# Editing a nanobody against competence damage-inducible protein A

The target is competence damage-inducible protein A from Gammaproteobacteria.

Target sequence: MKTDLTAQTLQLSKTLGTLLANAGERVTFAESCTGGSLAQAVTEIPGSSGWFDLGLVTYSNAMKQSLLGVSKGLLERHGAVSESVVVAMARGALAASGATLAAATSGIAGPDGGTDQKPVGTVCFAWGAAGDLRSSTQLFNGDRGEVRVQATNYALRVLLDYLQQKYRSTTV

Starting nanobody, numbered sequentially along the chain: QLQLVESGGGLVQAGGSMRLSCAASGSVFLDNMGWHRQAPGKQRELVAAIFGGVTAYDDSVKGRFTISRDNTKNTVYLQMNSLKVEDTAVYYCARFDFLSPDGFYWGQGTQVTVSS

The predicted pose of the binder on its target:
Amino acid sequence: MKTDLTAQTLQLSKTLGTLLANAGERVTFAESCTGGSLAQAVTEIPGSSGWFDLGLVTYSNAMKQSLLGVSKGLLERHGAVSESVVVAMARGALAASGATLAAATSGIAGPDGGTDQKPVGTVCFAWGAAGDLRSSTQLFNGDRGEVRVQATNYALRVLLDYLQQKYRSTTV
Amino acid sequence: QLQLVESGGGLVQAGGSMRLSCAASGSVFLDNMGWHRQAPGKQRELVAAIFGGVTAYDDSVKGRFTISRDNTKNTVYLQMNSLKVEDTAVYYCARFDFLSPDGFYWGQGTQVTVSS
């Protein structure tokens, strides 16, 4: 499972880089539970400075507030693992980088930190352009490493879907 | 159930041309289609795509390869001109599918061998 997921990461990253470059898009990341894996995946591709400038790893609530502008009230009401917080994280990364697209991750990779409502493997995502951010919550199986790789791949896939939708030709 | 069937591969001399075809079974809109290739010992990589209303190409093939589609025949093509030895690979037709474990639905591939 983990070996197959790592091969997927590389393929998704190569595909994303080609599409970003051809569309003139630039991507940024605001990561928590993925710990820099999105930035690593994108920068594995030679020439990635053509579509990637900045990824932020904000592993504490204080850094989410100070660097990404996530409000204290939002963190208190919903917790760091919430769709509203990851949307705010993505918005902050867009503002900091000037990128055209963002993805943000926050979740519980384990082995500890889960609750009944947010079990271990729960990861929240935001992605898209400023003014058009989407969000989702996913529950992944596996150990900490497997959760983190699955979250990385999911973020790359939703960015690819977003680009696909943004550039879809509409025939009337 | 979608099936993708590639054809048109084979042996060609460097500088030559070749056209690959990918017939899609079922009623699908050909706006998420692409060609990937896998050279020996390398990972599969995107070569060309029709992605929404945009065509996209890997830098190594720009100006030499052209992706196109014929919706009436439910077929996607890859026209490959000015072929180089480094273009030798198995070429896969793909449809992007968010529900797939790797994000793509693949054909079985067709071998392209470019000899010097």

All structures and binding changes here are computed predictions, not laboratory measurements.

## Round 1: F51I + G53I

In the binder's CDR2, Phe51 rests on target Leu19, Leu163 and Gln164, while Gly53 shares a backbone hydrogen bond with target Tyr167.

The variant ranks better and becomes the reference, the design on which further edits are made and judged. Ile51 gives up Leu163, and Ile53 keeps the hydrogen bond while packing against Tyr167. That added nonpolar contact may help, as may a new salt bridge between binder Glu45 and target Lys14.

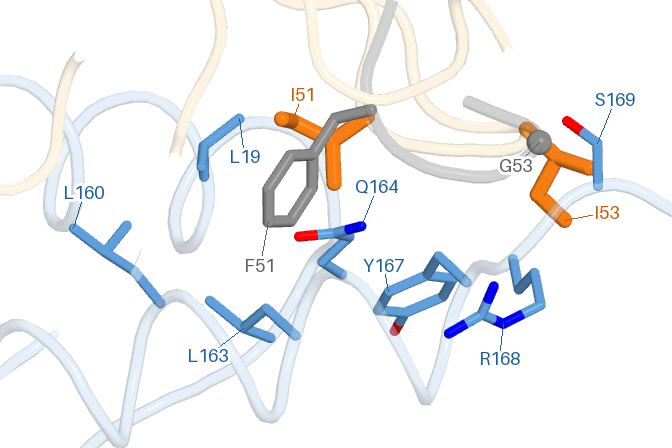
F51I + G53I near target Leu19, Gln164 and Tyr167, with old side chains gray, new ones orange and target residues blue. The close-ups each come from a single predicted structure, whose polar contacts are dashed; the discussion ignores those that don't recur across predictions.

## Round 2: Y57H + G103D

Tyr57 in CDR2 grazes target Thr18 and Asn22, and Gly103 in CDR3 just reaches target Arg157.

Predicted binding is much weaker, so the reference stays. No reliable pose emerges to explain the loss, but placing an acid near Arg157 evidently does not guarantee a gain.

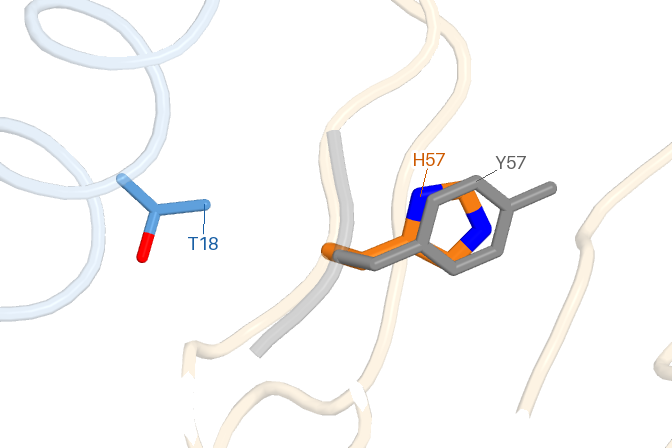
Y57H beside target Thr18.

## Round 3: N32Q + I51Y

Asn32 in CDR1 and Ile51 both lie against target Gln164, with Ile51 also meeting target Leu19.

The pair ranks far worse and is dropped. Its binding geometry is uncertain, though two larger side chains might crowd Gln164.

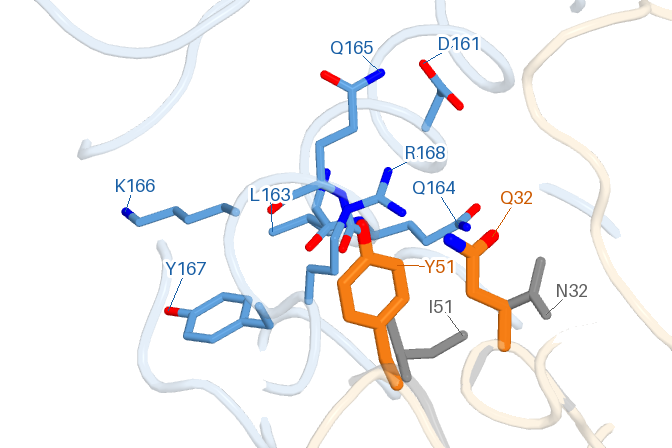
N32Q + I51Y overlaid on the reference pose, near target Leu163, Gln164 and Tyr167.

## Round 4: F98W + P101A

In CDR3, Phe98 contacts target Tyr154, Arg157, Val158 and Asp161, and the backbone of Pro101 hydrogen-bonds to Arg157.

The edits are predicted to be harmless but bring no gain, and are not kept. Trp98 reaches target Leu12, Thr15, Leu160 and Gln164, while binder Ser100 takes over Pro101's bond. The salt bridge to target Lys14 disappears, so gains and losses may cancel.

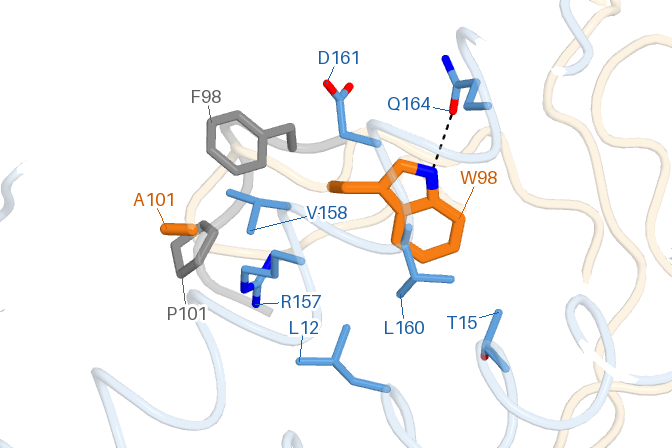
F98W + P101A among target Leu12, Thr15, Arg157 and Gln164.

## Round 5: N32T + F98R

Binder Asn32 sits against target Gln164, and Phe98 lies along the same helix between Tyr154 and Asp161.

The ranking is essentially unchanged, and the reference stands. Thr32 hydrogen-bonds to Gln164, while Arg98 bonds to Tyr154 and forms a salt bridge with Asp161. These gains may be offset by the cost of stripping water from polar groups and by the loss of Ile53's bond to target Tyr167.

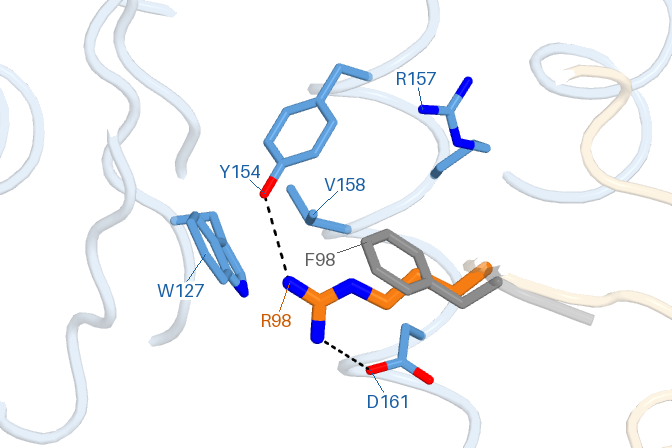
F98R near target Tyr154, Arg157 and Asp161.

## Round 6: G52Y + A56P

In CDR2, Gly52 skims target Tyr167, Arg168 and Ser169, and Ala56 touches target Asn22.

This combination is predicted to be very harmful and is discarded. It yields no dependable pose. Either replacing a flexible glycine or adding a rigid proline could distort CDR2.

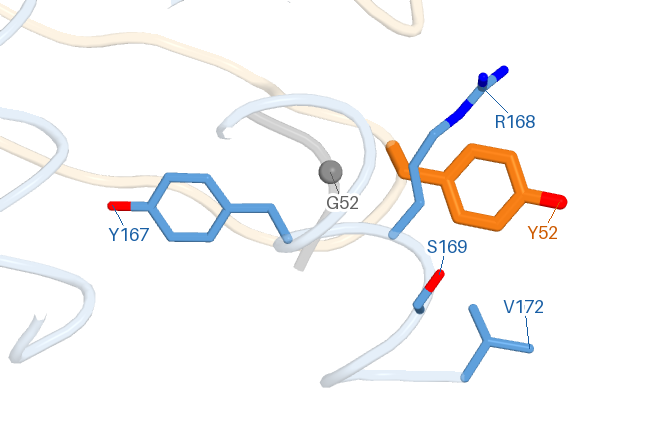
G52Y beside target Tyr167, Arg168 and Ser169.

## Round 7: D31Y + G103I

Asp31 in CDR1 lightly contacts target Arg168 and Ser169, as Gly103 does target Arg157.

The variant ranks far worse, and neither edit is kept. Without a trustworthy complex, the effects of removing the acid and enlarging position 103 cannot be separated.

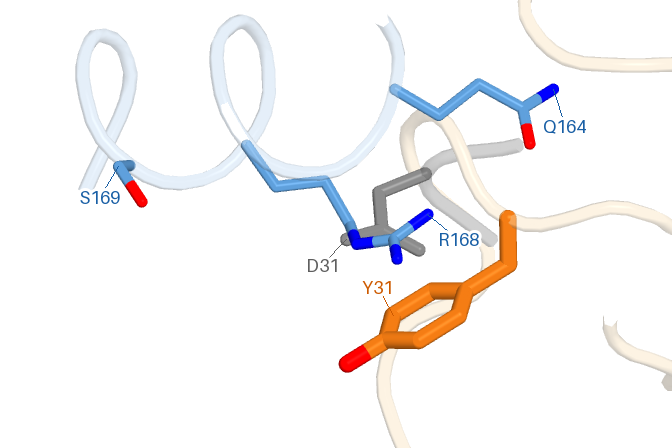
D31Y near target Gln164, Arg168 and Ser169.

## Round 8: V54L + G103V

Val54 in CDR2 lies against target Asn22, Ala23 and Tyr167, while Gly103 only brushes target Arg157.

Predicted binding is much stronger, making this the new reference. Leu54 additionally reaches target Leu19, and Val103 packs against target Leu12 and Arg157. Binder Tyr57, Leu99 and Pro101 gain backbone hydrogen bonds, although the salt bridge to target Lys14 is lost. Better coverage of the two target leucines is a plausible cause, but neither edit can be credited alone.

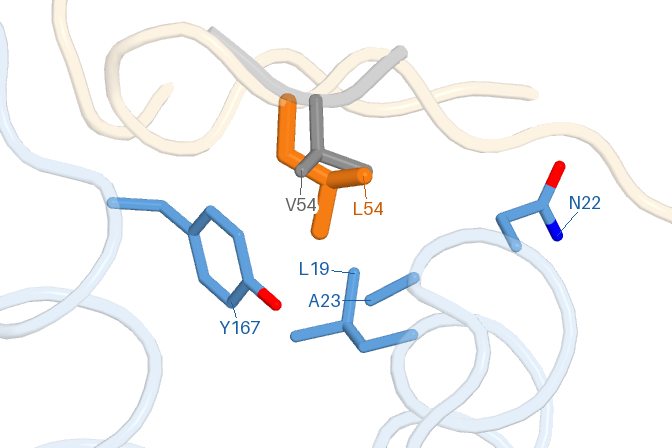
V54L among target Leu19, Asn22, Ala23 and Tyr167.

## Round 9: L99V + S100E

Both CDR3 residues hydrogen-bond through their backbones to target Arg157, and Leu99 also touches target Asp161.

The pair ranks far below the reference and is set aside. Its placement is unresolved, but branching near the backbone or an added charge might disturb the loop around Arg157.

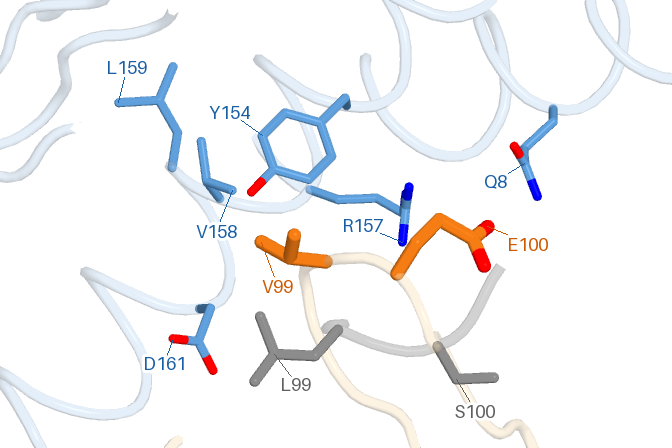
L99V + S100E overlaid on the reference pose, near target Arg157, Val158 and Asp161.

## Round 10: G52A + F98L

Gly52 borders target Tyr167 through Ser169. In this reference, Phe98 spans target Thr15, Leu160, Asp161 and Gln164.

These modest edits are predicted to be very harmful and are dropped. No convincing pose results. Position 52 may not tolerate even a methyl group, or leucine may fill the ring's space poorly.

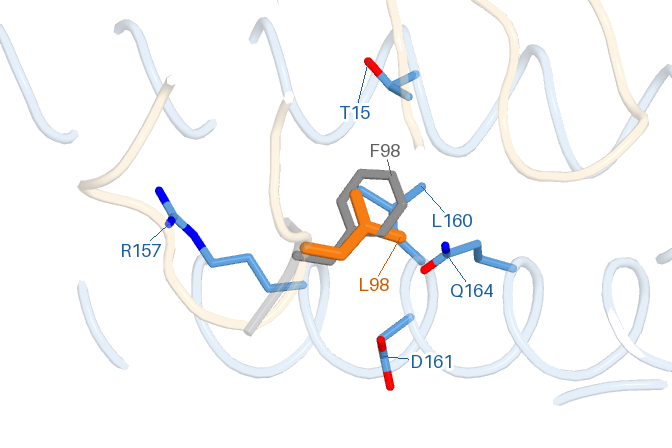
F98L near target Thr15, Leu160, Asp161 and Gln164.

## Round 11: F98N + V103Y

Phe98 covers the target patch around Leu160, and Val103 meets target Leu12 and Arg157.

Predicted binding weakens sharply, leaving the reference in place. The new contacts are uncertain, but asparagine offers less packing surface, and tyrosine may be too large for valine's site.

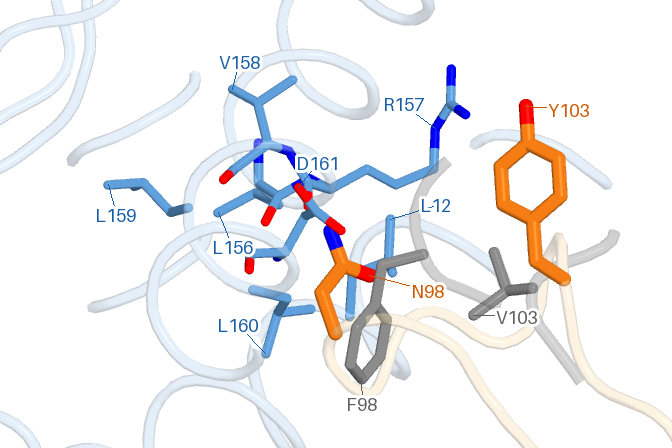
F98N + V103Y overlaid on the reference pose, near target Leu12, Arg157 and Leu160.

## Round 12: G52R + Y57A

Gly52 lies beside target Tyr167 through Ser169, and Tyr57's backbone bonds to target Asn22.

The variant ranks far worse and is not kept. It has no settled pose. Arginine could crowd or repel target Arg168, and losing the tyrosine ring could loosen CDR2.

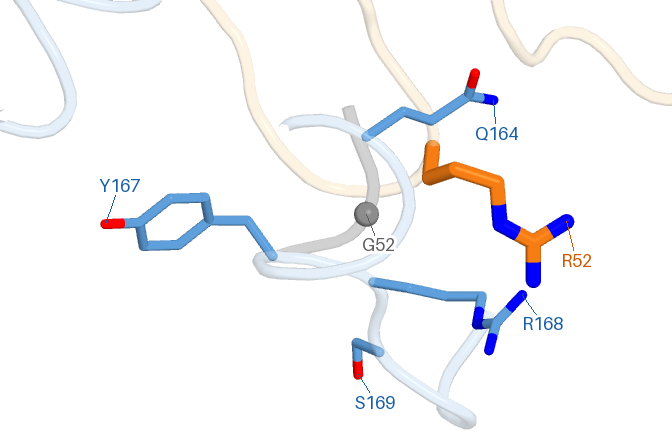
G52R near target Tyr167, Arg168 and Ser169.

## Round 13: F98D + P101V

Phe98's contacts include target Leu160 and Asp161, while Pro101's backbone bonds to target Gln8.

Much weaker predicted binding rules this pair out. No reliable structure shows why, though an acid beside Asp161 invites repulsion, and removing proline may relax the loop.

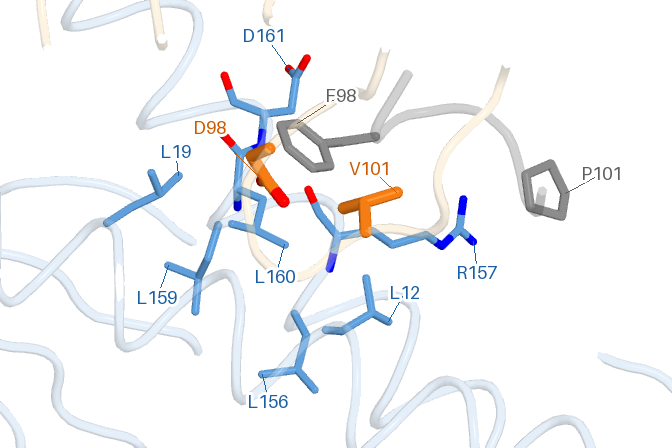
F98D + P101V overlaid on the reference pose, near target Arg157, Leu160 and Asp161.

## Round 14: Y57S + V103R

Tyr57 holds target Asn22 through its backbone, and Val103 rests on target Leu12 and Arg157.

The design ranks far worse, so the reference remains. Ser57 only grazes target Thr18, Arg103 finds no stable partner, and binder Leu99 and Pro101 lose their backbone bonds. A long, charged side chain probably suits the Leu12 site poorly, though Y57S may contribute.

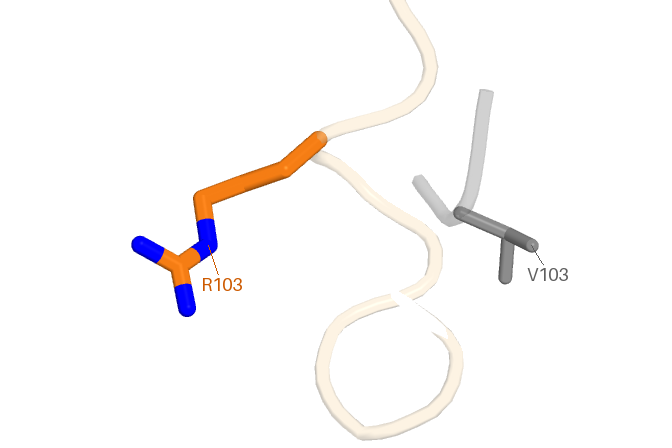
V103R, with the reference binder overlaid on the variant's pose.

## Round 15: F29T + P101L

Phe29 in CDR1 touches target Val172, and Pro101 bonds through its backbone to target Gln8.

The edits are predicted to be strongly harmful and are discarded. The binder shifts: Leu101 meets target Thr15, Thr29 has no lasting contact, and framework Leu46 leaves target Thr15 and Thr18. A reshaped CDR3 may be displacing useful packing elsewhere.

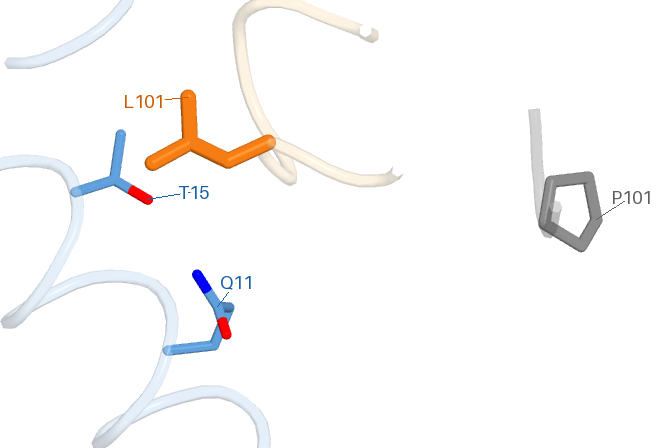
P101L near target Gln11 and Thr15, with the reference binder overlaid on the variant's pose.

## Round 16: N32S + F98I

Asn32 makes slight contact with target Gln164, which Phe98 touches along with target Thr15, Leu160 and Asp161.

Predicted binding is far weaker, and the reference is retained. The complex is too uncertain to interpret, but branched isoleucine may substitute poorly for a flat ring.

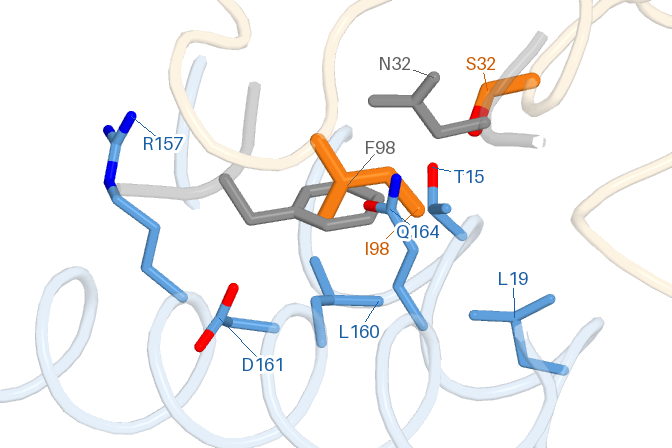
N32S + F98I near target Thr15, Leu160, Asp161 and Gln164.

## Round 17: F29S + V103P

Phe29 contacts target Val172, while Val103 sits against target Leu12 and Arg157.

The variant ranks better and becomes the reference. Ser29 makes no consistent contact, while Pro103 keeps valine's partners and adds target Gln8. Binder Phe104 gains target Leu12, and binder Asp31 hydrogen-bonds to target Ser169. Proline may hold CDR3 in a favorable shape, although its effect is not isolated from F29S.

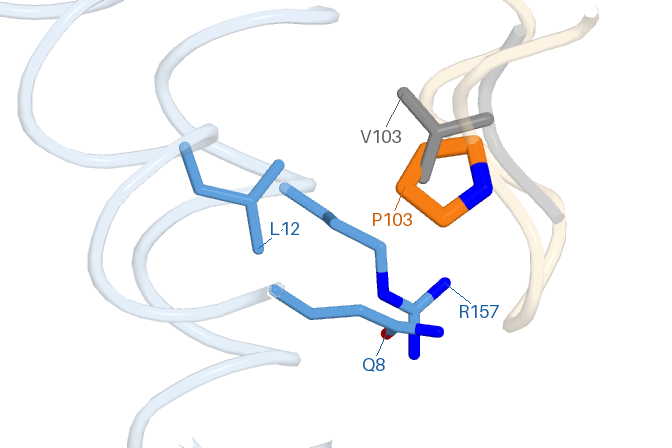
V103P among target Gln8, Leu12 and Arg157.

## The resulting design

The best design carries F29S + F51I + G53I + V54L + G103P and ranks far better than the start, with a confidently predicted interface.

Final sequence: QLQLVESGGGLVQAGGSMRLSCAASGSVSLDNMGWHRQAPGKQRELVAAIIGILTAYDDSVKGRFTISRDNTKNTVYLQMNSLKVEDTAVYYCARFDFLSPDPFYWGQGTQVTVSS

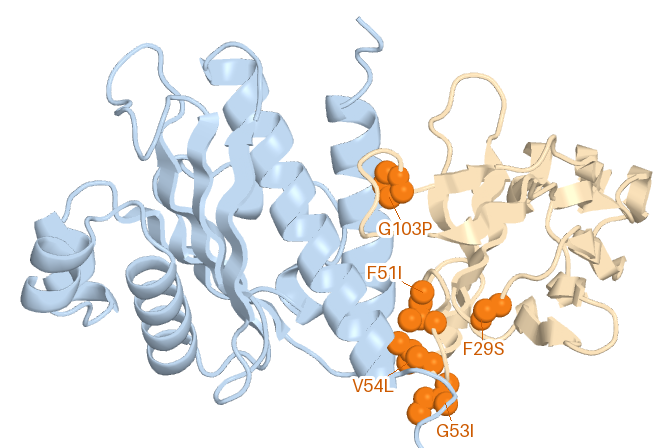
The final complex, with the target pale blue, the binder pale orange and side chains changed from the start as orange spheres.

## What this target wants from a binder

The predictions favor nonpolar packing along the target's helices. In CDR2, that means aliphatic Ile51, Ile53 and Leu54 around target Leu19 and Tyr167. In CDR3, it means compact valine or proline at 103, against target Leu12 and Arg157. Position 98 appears to suit large side chains with flat groups: phenylalanine, tryptophan or arginine.

They also favor preserving backbone hydrogen bonds from binder 53 to target Tyr167, 57 to Asn22, 98–100 to Arg157 and 101 to Gln8, along with framework Leu46 against target Thr15 and Thr18.

Variants rank poorly when they replace binder Gly52 or Tyr57, shrink 98, put valine or leucine at 101, or put a charged residue, tyrosine or isoleucine at 103. Because the edits come in pairs, each of these preferences remains an inference.